# Reshaping a minibinder for a GH25 lysozyme

The target was a GH25 family lysozyme from Bacilli, possibly a single domain of the full protein. Its binding site offered strands for backbone pairing, a cluster of acidic side chains, and hydrophobic patches spread over strands, loops and a helix.

Target sequence: MSIPTPVILDISEWQTPNTINYDKLAKSLDGVIVRIQYGSRYIDKHYKTHIAEFQKRGVPVAVYAWVRGVSNSDMEKEATDFYNRAKAYNPTFWWLDVEEKSMSDMKTGIEKYRTKLKSLGAKKWGHILQTTCMPALI

The binder, an 87-residue miniprotein, paired its first and third strands with the target and laid its first helix against the target's N-terminal region.

Starting binder: QSYSLSLAEEEDEDDDDDRLGFRFRVELGGLFIKVLVRFPADDDDFDIDEILEKMKEIFEFFGMSEEEADRAVREAERLIRRFLRER

All structures and binding effects described here came from computation rather than experiment. Each step made replacements in the parent sequence, meaning the best binder up to that point.

## Step 1: Leu7 to Gln and Lys54 to Ile

Compared with the parent sequence, this variant ranked about equally for predicted binding. In the first strand, Gln7 kept the backbone hydrogen bond to target Leu129, which needs no particular side chain. In the first helix, Ile54 still touched target Val7 but gave up the salt bridge to target Asp30. Neither replacement was kept.

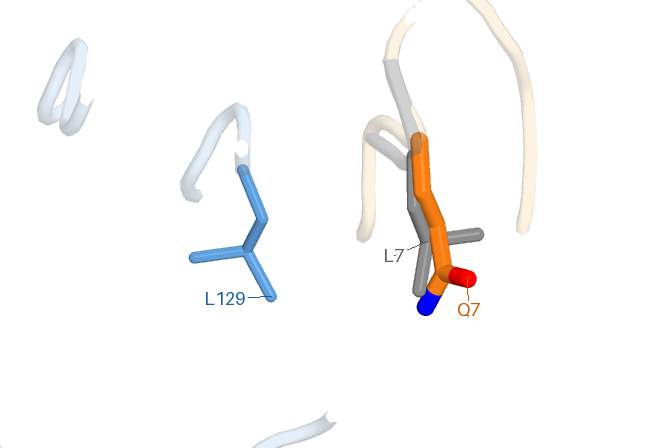
Leu7 to Gln beside target Leu129, with the old side chain in gray, the new one in orange and the target in blue. Each close-up shows one of several predicted models, with close polar atoms joined by dashes; the text counts only contacts that most of the models share.

## Step 2: Val37 to Tyr

In this binder, Val37 to Tyr was predicted to be detrimental. The third-strand valine had only grazed target Pro6, whereas tyrosine rested against target Pro6 and Val7. Some contacts formed elsewhere, but binder Glu13 lost target Lys123 and binder Leu36 lost target Trp95. The larger ring may have disturbed the wider fit, and valine stayed.

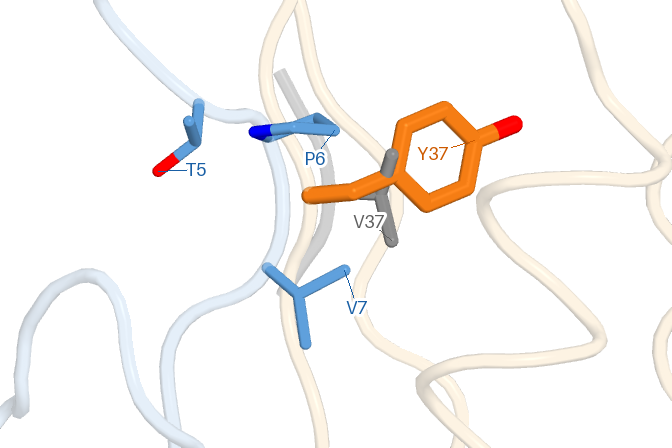
Val37 to Tyr near target Thr5, Pro6 and Val7.

## Step 3: Glu11 to Tyr and Glu13 to Gln

The main point about this pair was that it strengthened the modelled interaction. In the first strand, Tyr11 gave up a salt bridge to target Arg114 and a hydrogen bond to target Trp125. It retained backbone pairing and packing with that tryptophan and added packing against target His127. Gln13, in the following loop, kept glutamate's contacts.

Aromatic packing or reduced negative charge could have helped, though neither replacement was tested alone. Both entered the parent sequence.

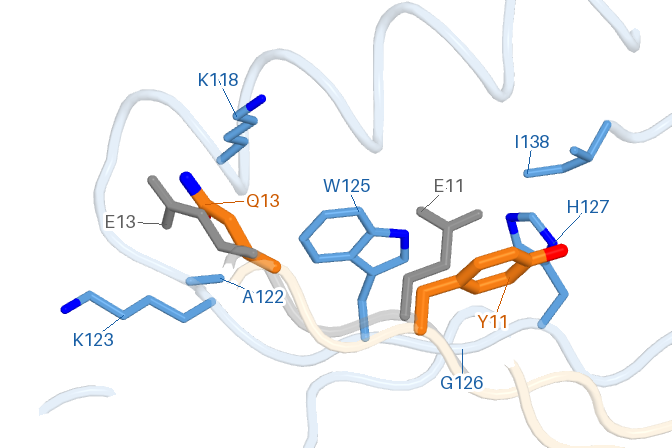
Glu11 to Tyr and Glu13 to Gln among target Lys118, Lys123, Trp125 and His127.

## Step 4: Leu36 to Phe and Phe61 to Tyr

Against the parent sequence, this variant ranked lower for predicted binding and was dropped. In the third strand, Phe36 met target Ile8, Ile33 and Trp95, as leucine had. In the first helix, Tyr61 hydrogen-bonded to the backbone of target Asn21 but stopped packing against it and target Ile20. Binder Arg38 also lost its backbone bond to target Pro6. Either extra bulk or a hydroxyl on a greasy surface may have been responsible.

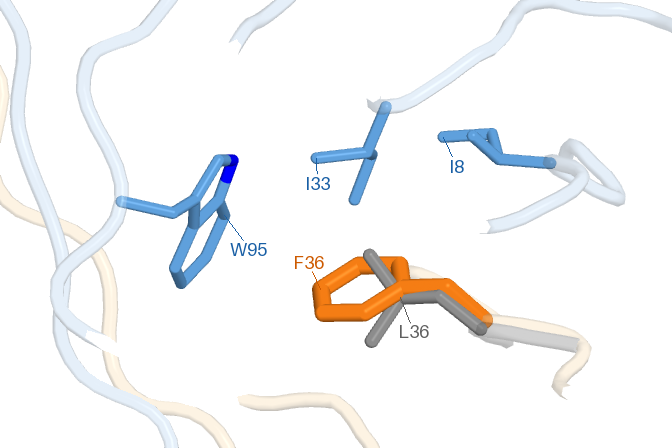
Leu36 to Phe beside target Ile8, Ile33 and Trp95.

## Step 5: Arg38 to Asn and Lys54 to Ile

Together, these replacements were predicted to harm binding, and neither was retained. Asn38 stayed against target Pro6 but lost arginine's backbone hydrogen bond to it, while Ile54 again could not form the salt bridge to target Asp30. Either loss might have contributed.

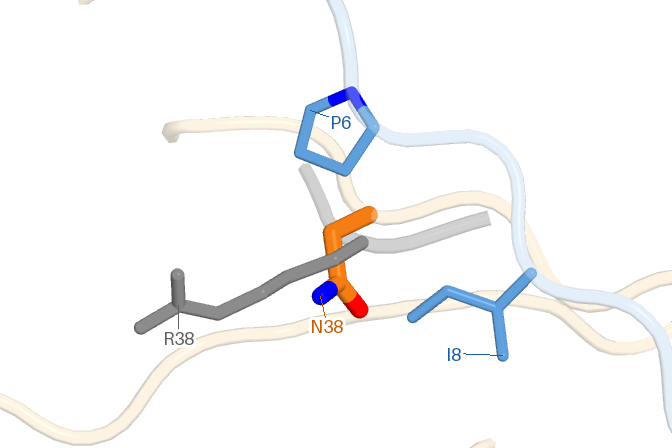
Arg38 to Asn near target Pro6 and Ile8.

## Step 6: Glu9 to Arg and Tyr11 to Arg

The upshot of these two arginines was a roughly unchanged computed interaction. Backbone bonds to target His127 and Trp125 survived. Arg11 lost tyrosine's packing against that histidine, while binder Leu7 and Phe62 reached target Ile138 and Ile20 respectively, perhaps compensating. The parent sequence stood.

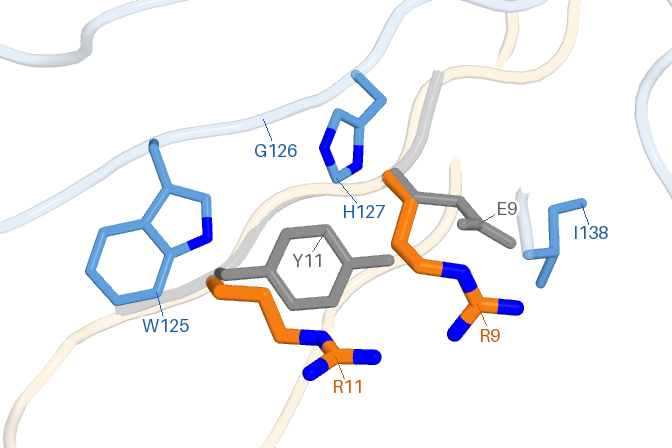
Glu9 to Arg and Tyr11 to Arg with target Trp125, Gly126, His127 and Ile138.

## Step 7: Lys34 to Tyr

Benchmarked against the parent sequence, Lys34 to Tyr ranked lower for predicted binding. The third-strand lysine had made a salt bridge to target Asp10 and a hydrogen bond to target Tyr64. Tyrosine lost both, keeping only backbone pairing and packing with the aspartate. This acidic spot appeared to prefer a positive charge, and lysine stayed.

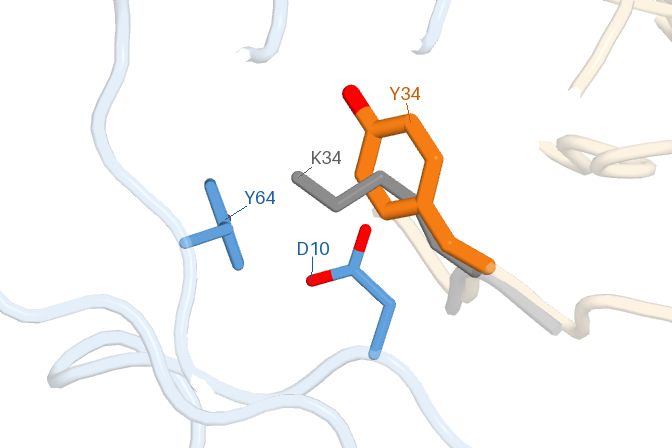
Lys34 to Tyr beside target Asp10 and Tyr64.

## Step 8: Lys34 to Arg and Ile58 to Gly

This pair was predicted to be severely detrimental and was discarded. No reliable bound arrangement emerged, so the new contacts were unknown. Previously, Lys34 had engaged target Asp10 and Ile58 had leaned on target Leu29. Glycine removes hydrophobic surface and tends to destabilize helices, while arginine keeps the charge but changes its shape. Either could have mattered.

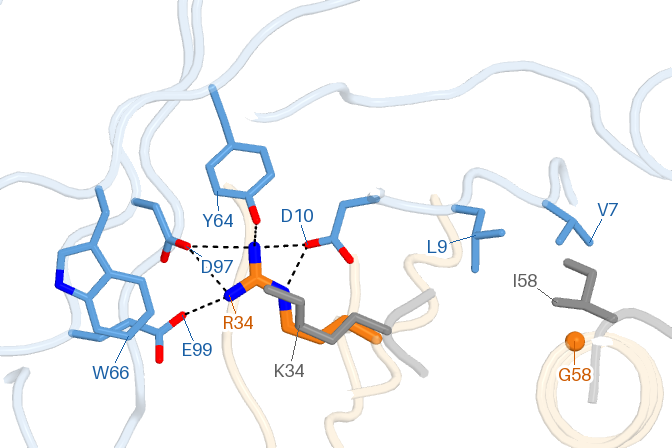
Lys34 to Arg and Ile58 to Gly, with target residues including Leu9, Asp10, Tyr64 and Asp97.

## Step 9: Arg38 to Gly and Asp45 to Glu

The thing to know about this pair was that it left predicted binding about the same. Gly38 lost the backbone bond to target Pro6 and now only brushed it. Loop residue Asp45 had skimmed target Ile3 and Thr5, and glutamate found no lasting partner. Arginine thus seemed dispensable at position 38, though the parent sequence was unchanged.

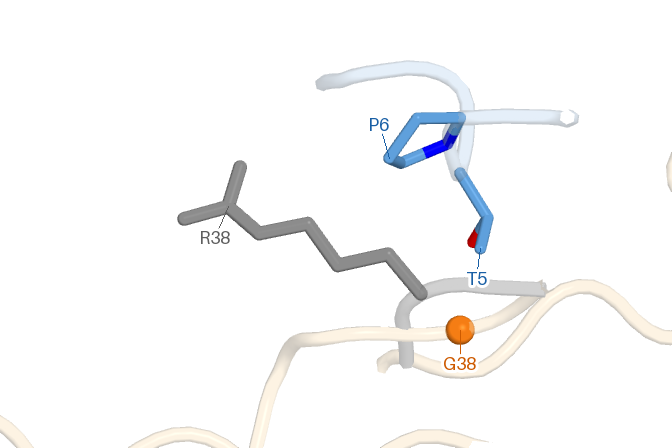
Arg38 to Gly near target Thr5 and Pro6.

## Step 10: Glu50 to Arg

Set against the parent sequence, Glu50 to Arg ranked higher for predicted binding. The first-helix glutamate had made no stable target contact. Arginine hydrogen-bonded to the backbone of target Thr5 and took over the salt bridge to target Asp30 from binder Lys54. Binder Pro40 and Asp45 also settled against target Pro4. A long, positive side chain probably suited the nearby acid better, and Arg50 was carried forward.

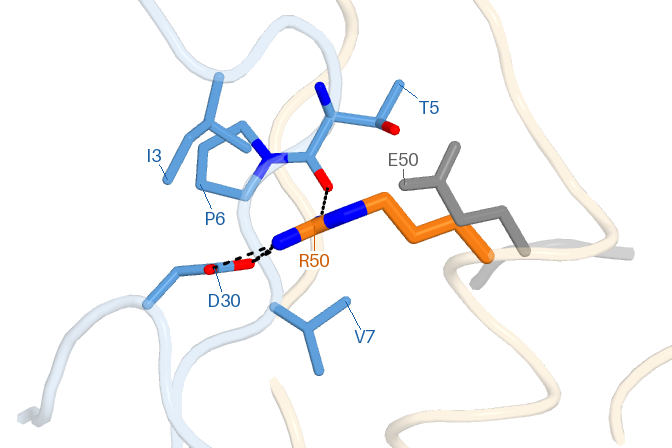
Glu50 to Arg with target Ile3, Thr5, Pro6, Val7 and Asp30.

## Step 11: Glu9 to Met

Applied to the new parent sequence, Glu9 to Met was predicted to impair binding and was rejected. The backbone bond to target His127 persisted, so local contacts did not explain the result. Farther away, binder Arg50 gained packing against the target's N-terminal loop, while binder Pro40, Asp45 and Phe46 lost contacts there.

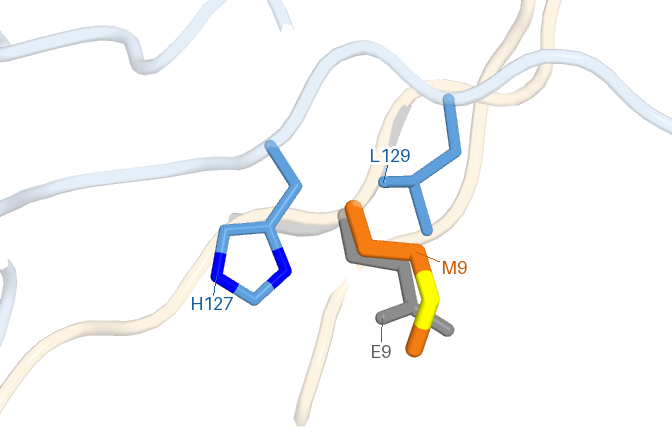
Glu9 to Met beside target His127 and Leu129.

## Step 12: Glu57 to Ser

The main effect of Glu57 to Ser was a weaker modelled interaction. Glutamate had hydrogen-bonded from the first helix to target Ser28, which the shorter serine hardly reached. Binder Pro40 and Asp45 also left the target's N-terminal loop, although binder Lys54 regained its salt bridge. Reach appeared to matter, and glutamate stayed.

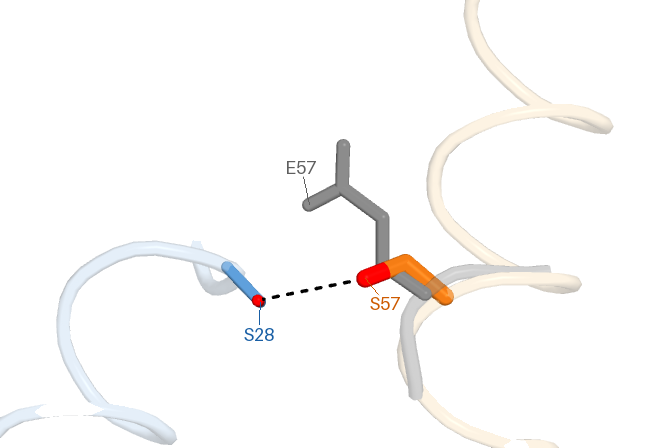
Glu57 to Ser beside target Ser28.

## Step 13: Asp12 to Glu and Val37 to Tyr

Relative to the parent sequence, this variant ranked far lower for predicted binding and was dropped. Asp12 had packed and formed a salt bridge with target Lys124. Glutamate lost both contacts despite its identical charge, and Tyr37 only skimmed target Pro6 and Val7. Side-chain length may have mattered at position 12, but the tyrosine had already been unfavorable alone, so the blame could not be divided.

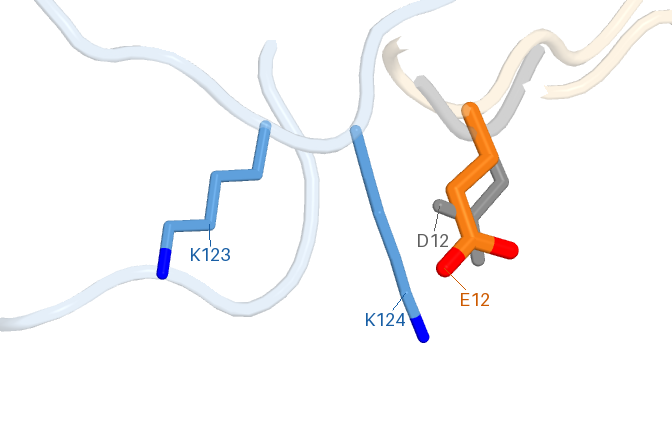
Asp12 to Glu near target Lys123 and Lys124.

## Step 14: Gln13 to Tyr and Lys54 to Arg

These replacements were predicted to be highly damaging to binding, and neither was kept. Tyr13 traded the backbone bond to target Lys123 for packing against target Arg114 and Trp125. Arg54 formed a salt bridge to target Asp30 but left target Leu29. The binder shifted, and its first strand lost backbone bonds to target His127 and Leu129, a plausible cause of the large drop.

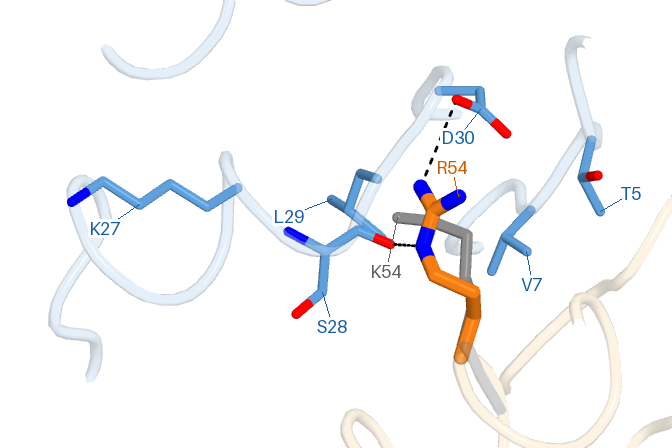
Lys54 to Arg near target Val7, Ser28, Leu29 and Asp30.

## Step 15: Glu9 to Arg and Arg38 to Leu

The takeaway for this pair was a stronger predicted interaction. Arg9 preserved the backbone bond to target His127. Leu38 kept target Pro6 and added target Trp95, a natural partner for a hydrophobic side chain. Elsewhere, binder Leu7 gained target Thr131, and contacts along the target's N-terminal loop were reshuffled. The leucine's packing offered one explanation, but its effect was not isolated. Both replacements were adopted.

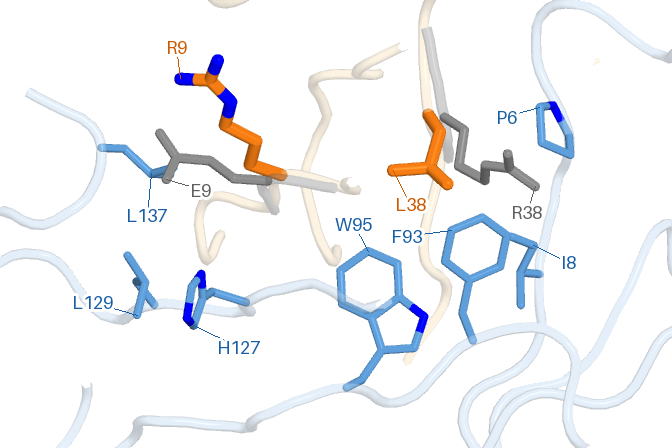
Glu9 to Arg and Arg38 to Leu with target Pro6, Phe93, Trp95 and His127.

## Step 16: Lys34 to Tyr

Compared with the updated parent sequence, Lys34 to Tyr again ranked lower for predicted binding and was rejected. Backbone pairing with target Asp10 survived, but the salt bridge did not. This time lysine had no bond to target Tyr64 to lose, which pointed to the salt bridge as the shared cause.

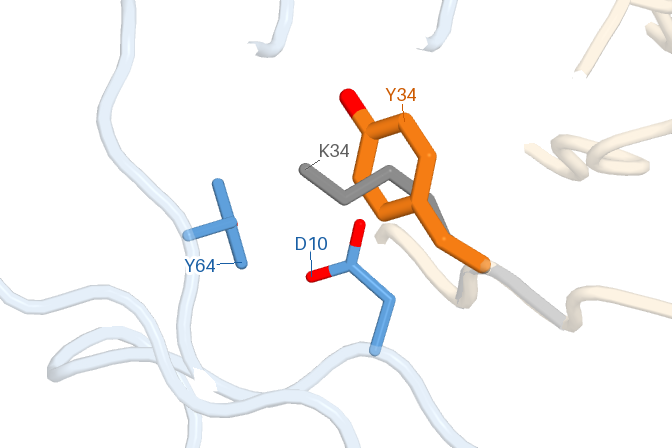
Lys34 to Tyr with target Asp10 and Tyr64.

## The resulting design

The best design came from step 15 and carried Glu9 to Arg, Glu11 to Tyr, Glu13 to Gln, Arg38 to Leu and Glu50 to Arg. It ranked far above the start for predicted binding, with a confidently modelled interface.

Final binder: QSYSLSLAREYDQDDDDDRLGFRFRVELGGLFIKVLVLFPADDDDFDIDRILEKMKEIFEFFGMSEEEADRAVREAERLIRRFLRER

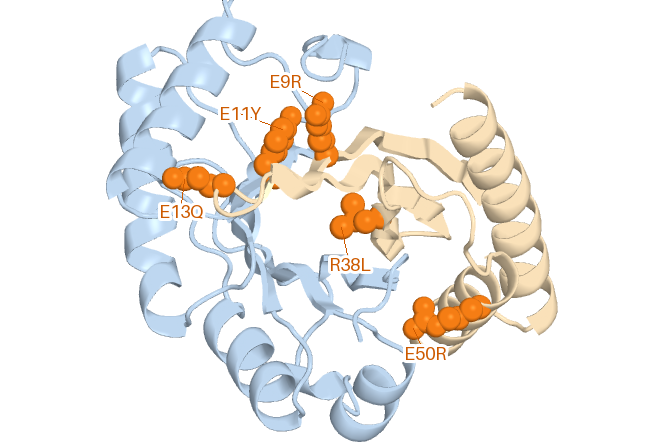
The final complex, with the target in pale blue, the binder in pale orange and the replaced side chains as orange spheres.

## What this target wanted from a binder

The predictions favored intact backbone pairing: binder positions 7, 9, 11 and 13 along target residues 123 to 129, and positions 34 and 36 against target Asp10 and Ile8.

Hydrophobic packing surrounded this framework. Binder Leu36 and Leu38 met target Trp95, Tyr11 lay against target Trp125 and His127, and binder Ile51, Ile58, Phe61 and Phe62 covered the surface around target Val7, Leu25 and Leu29. Support for Tyr11 and Leu38 came only from paired replacements.

The predictions also favored positive side chains facing acids, with binder Lys34 at target Asp10 and binder Arg50 at target Asp30. Binder Arg23, never varied, bridged target Asp10, Asp97 and Glu99. The best design also kept Asp12 against target Lys124, and Glu57 within reach of target Ser28.

On their own, tyrosine at 34 or 37, methionine at 9 and serine at 57 were disfavored. The largest predicted losses came from pairs that each included a seemingly conservative swap, so matching the old charge offered no assurance that a variant would keep its fit.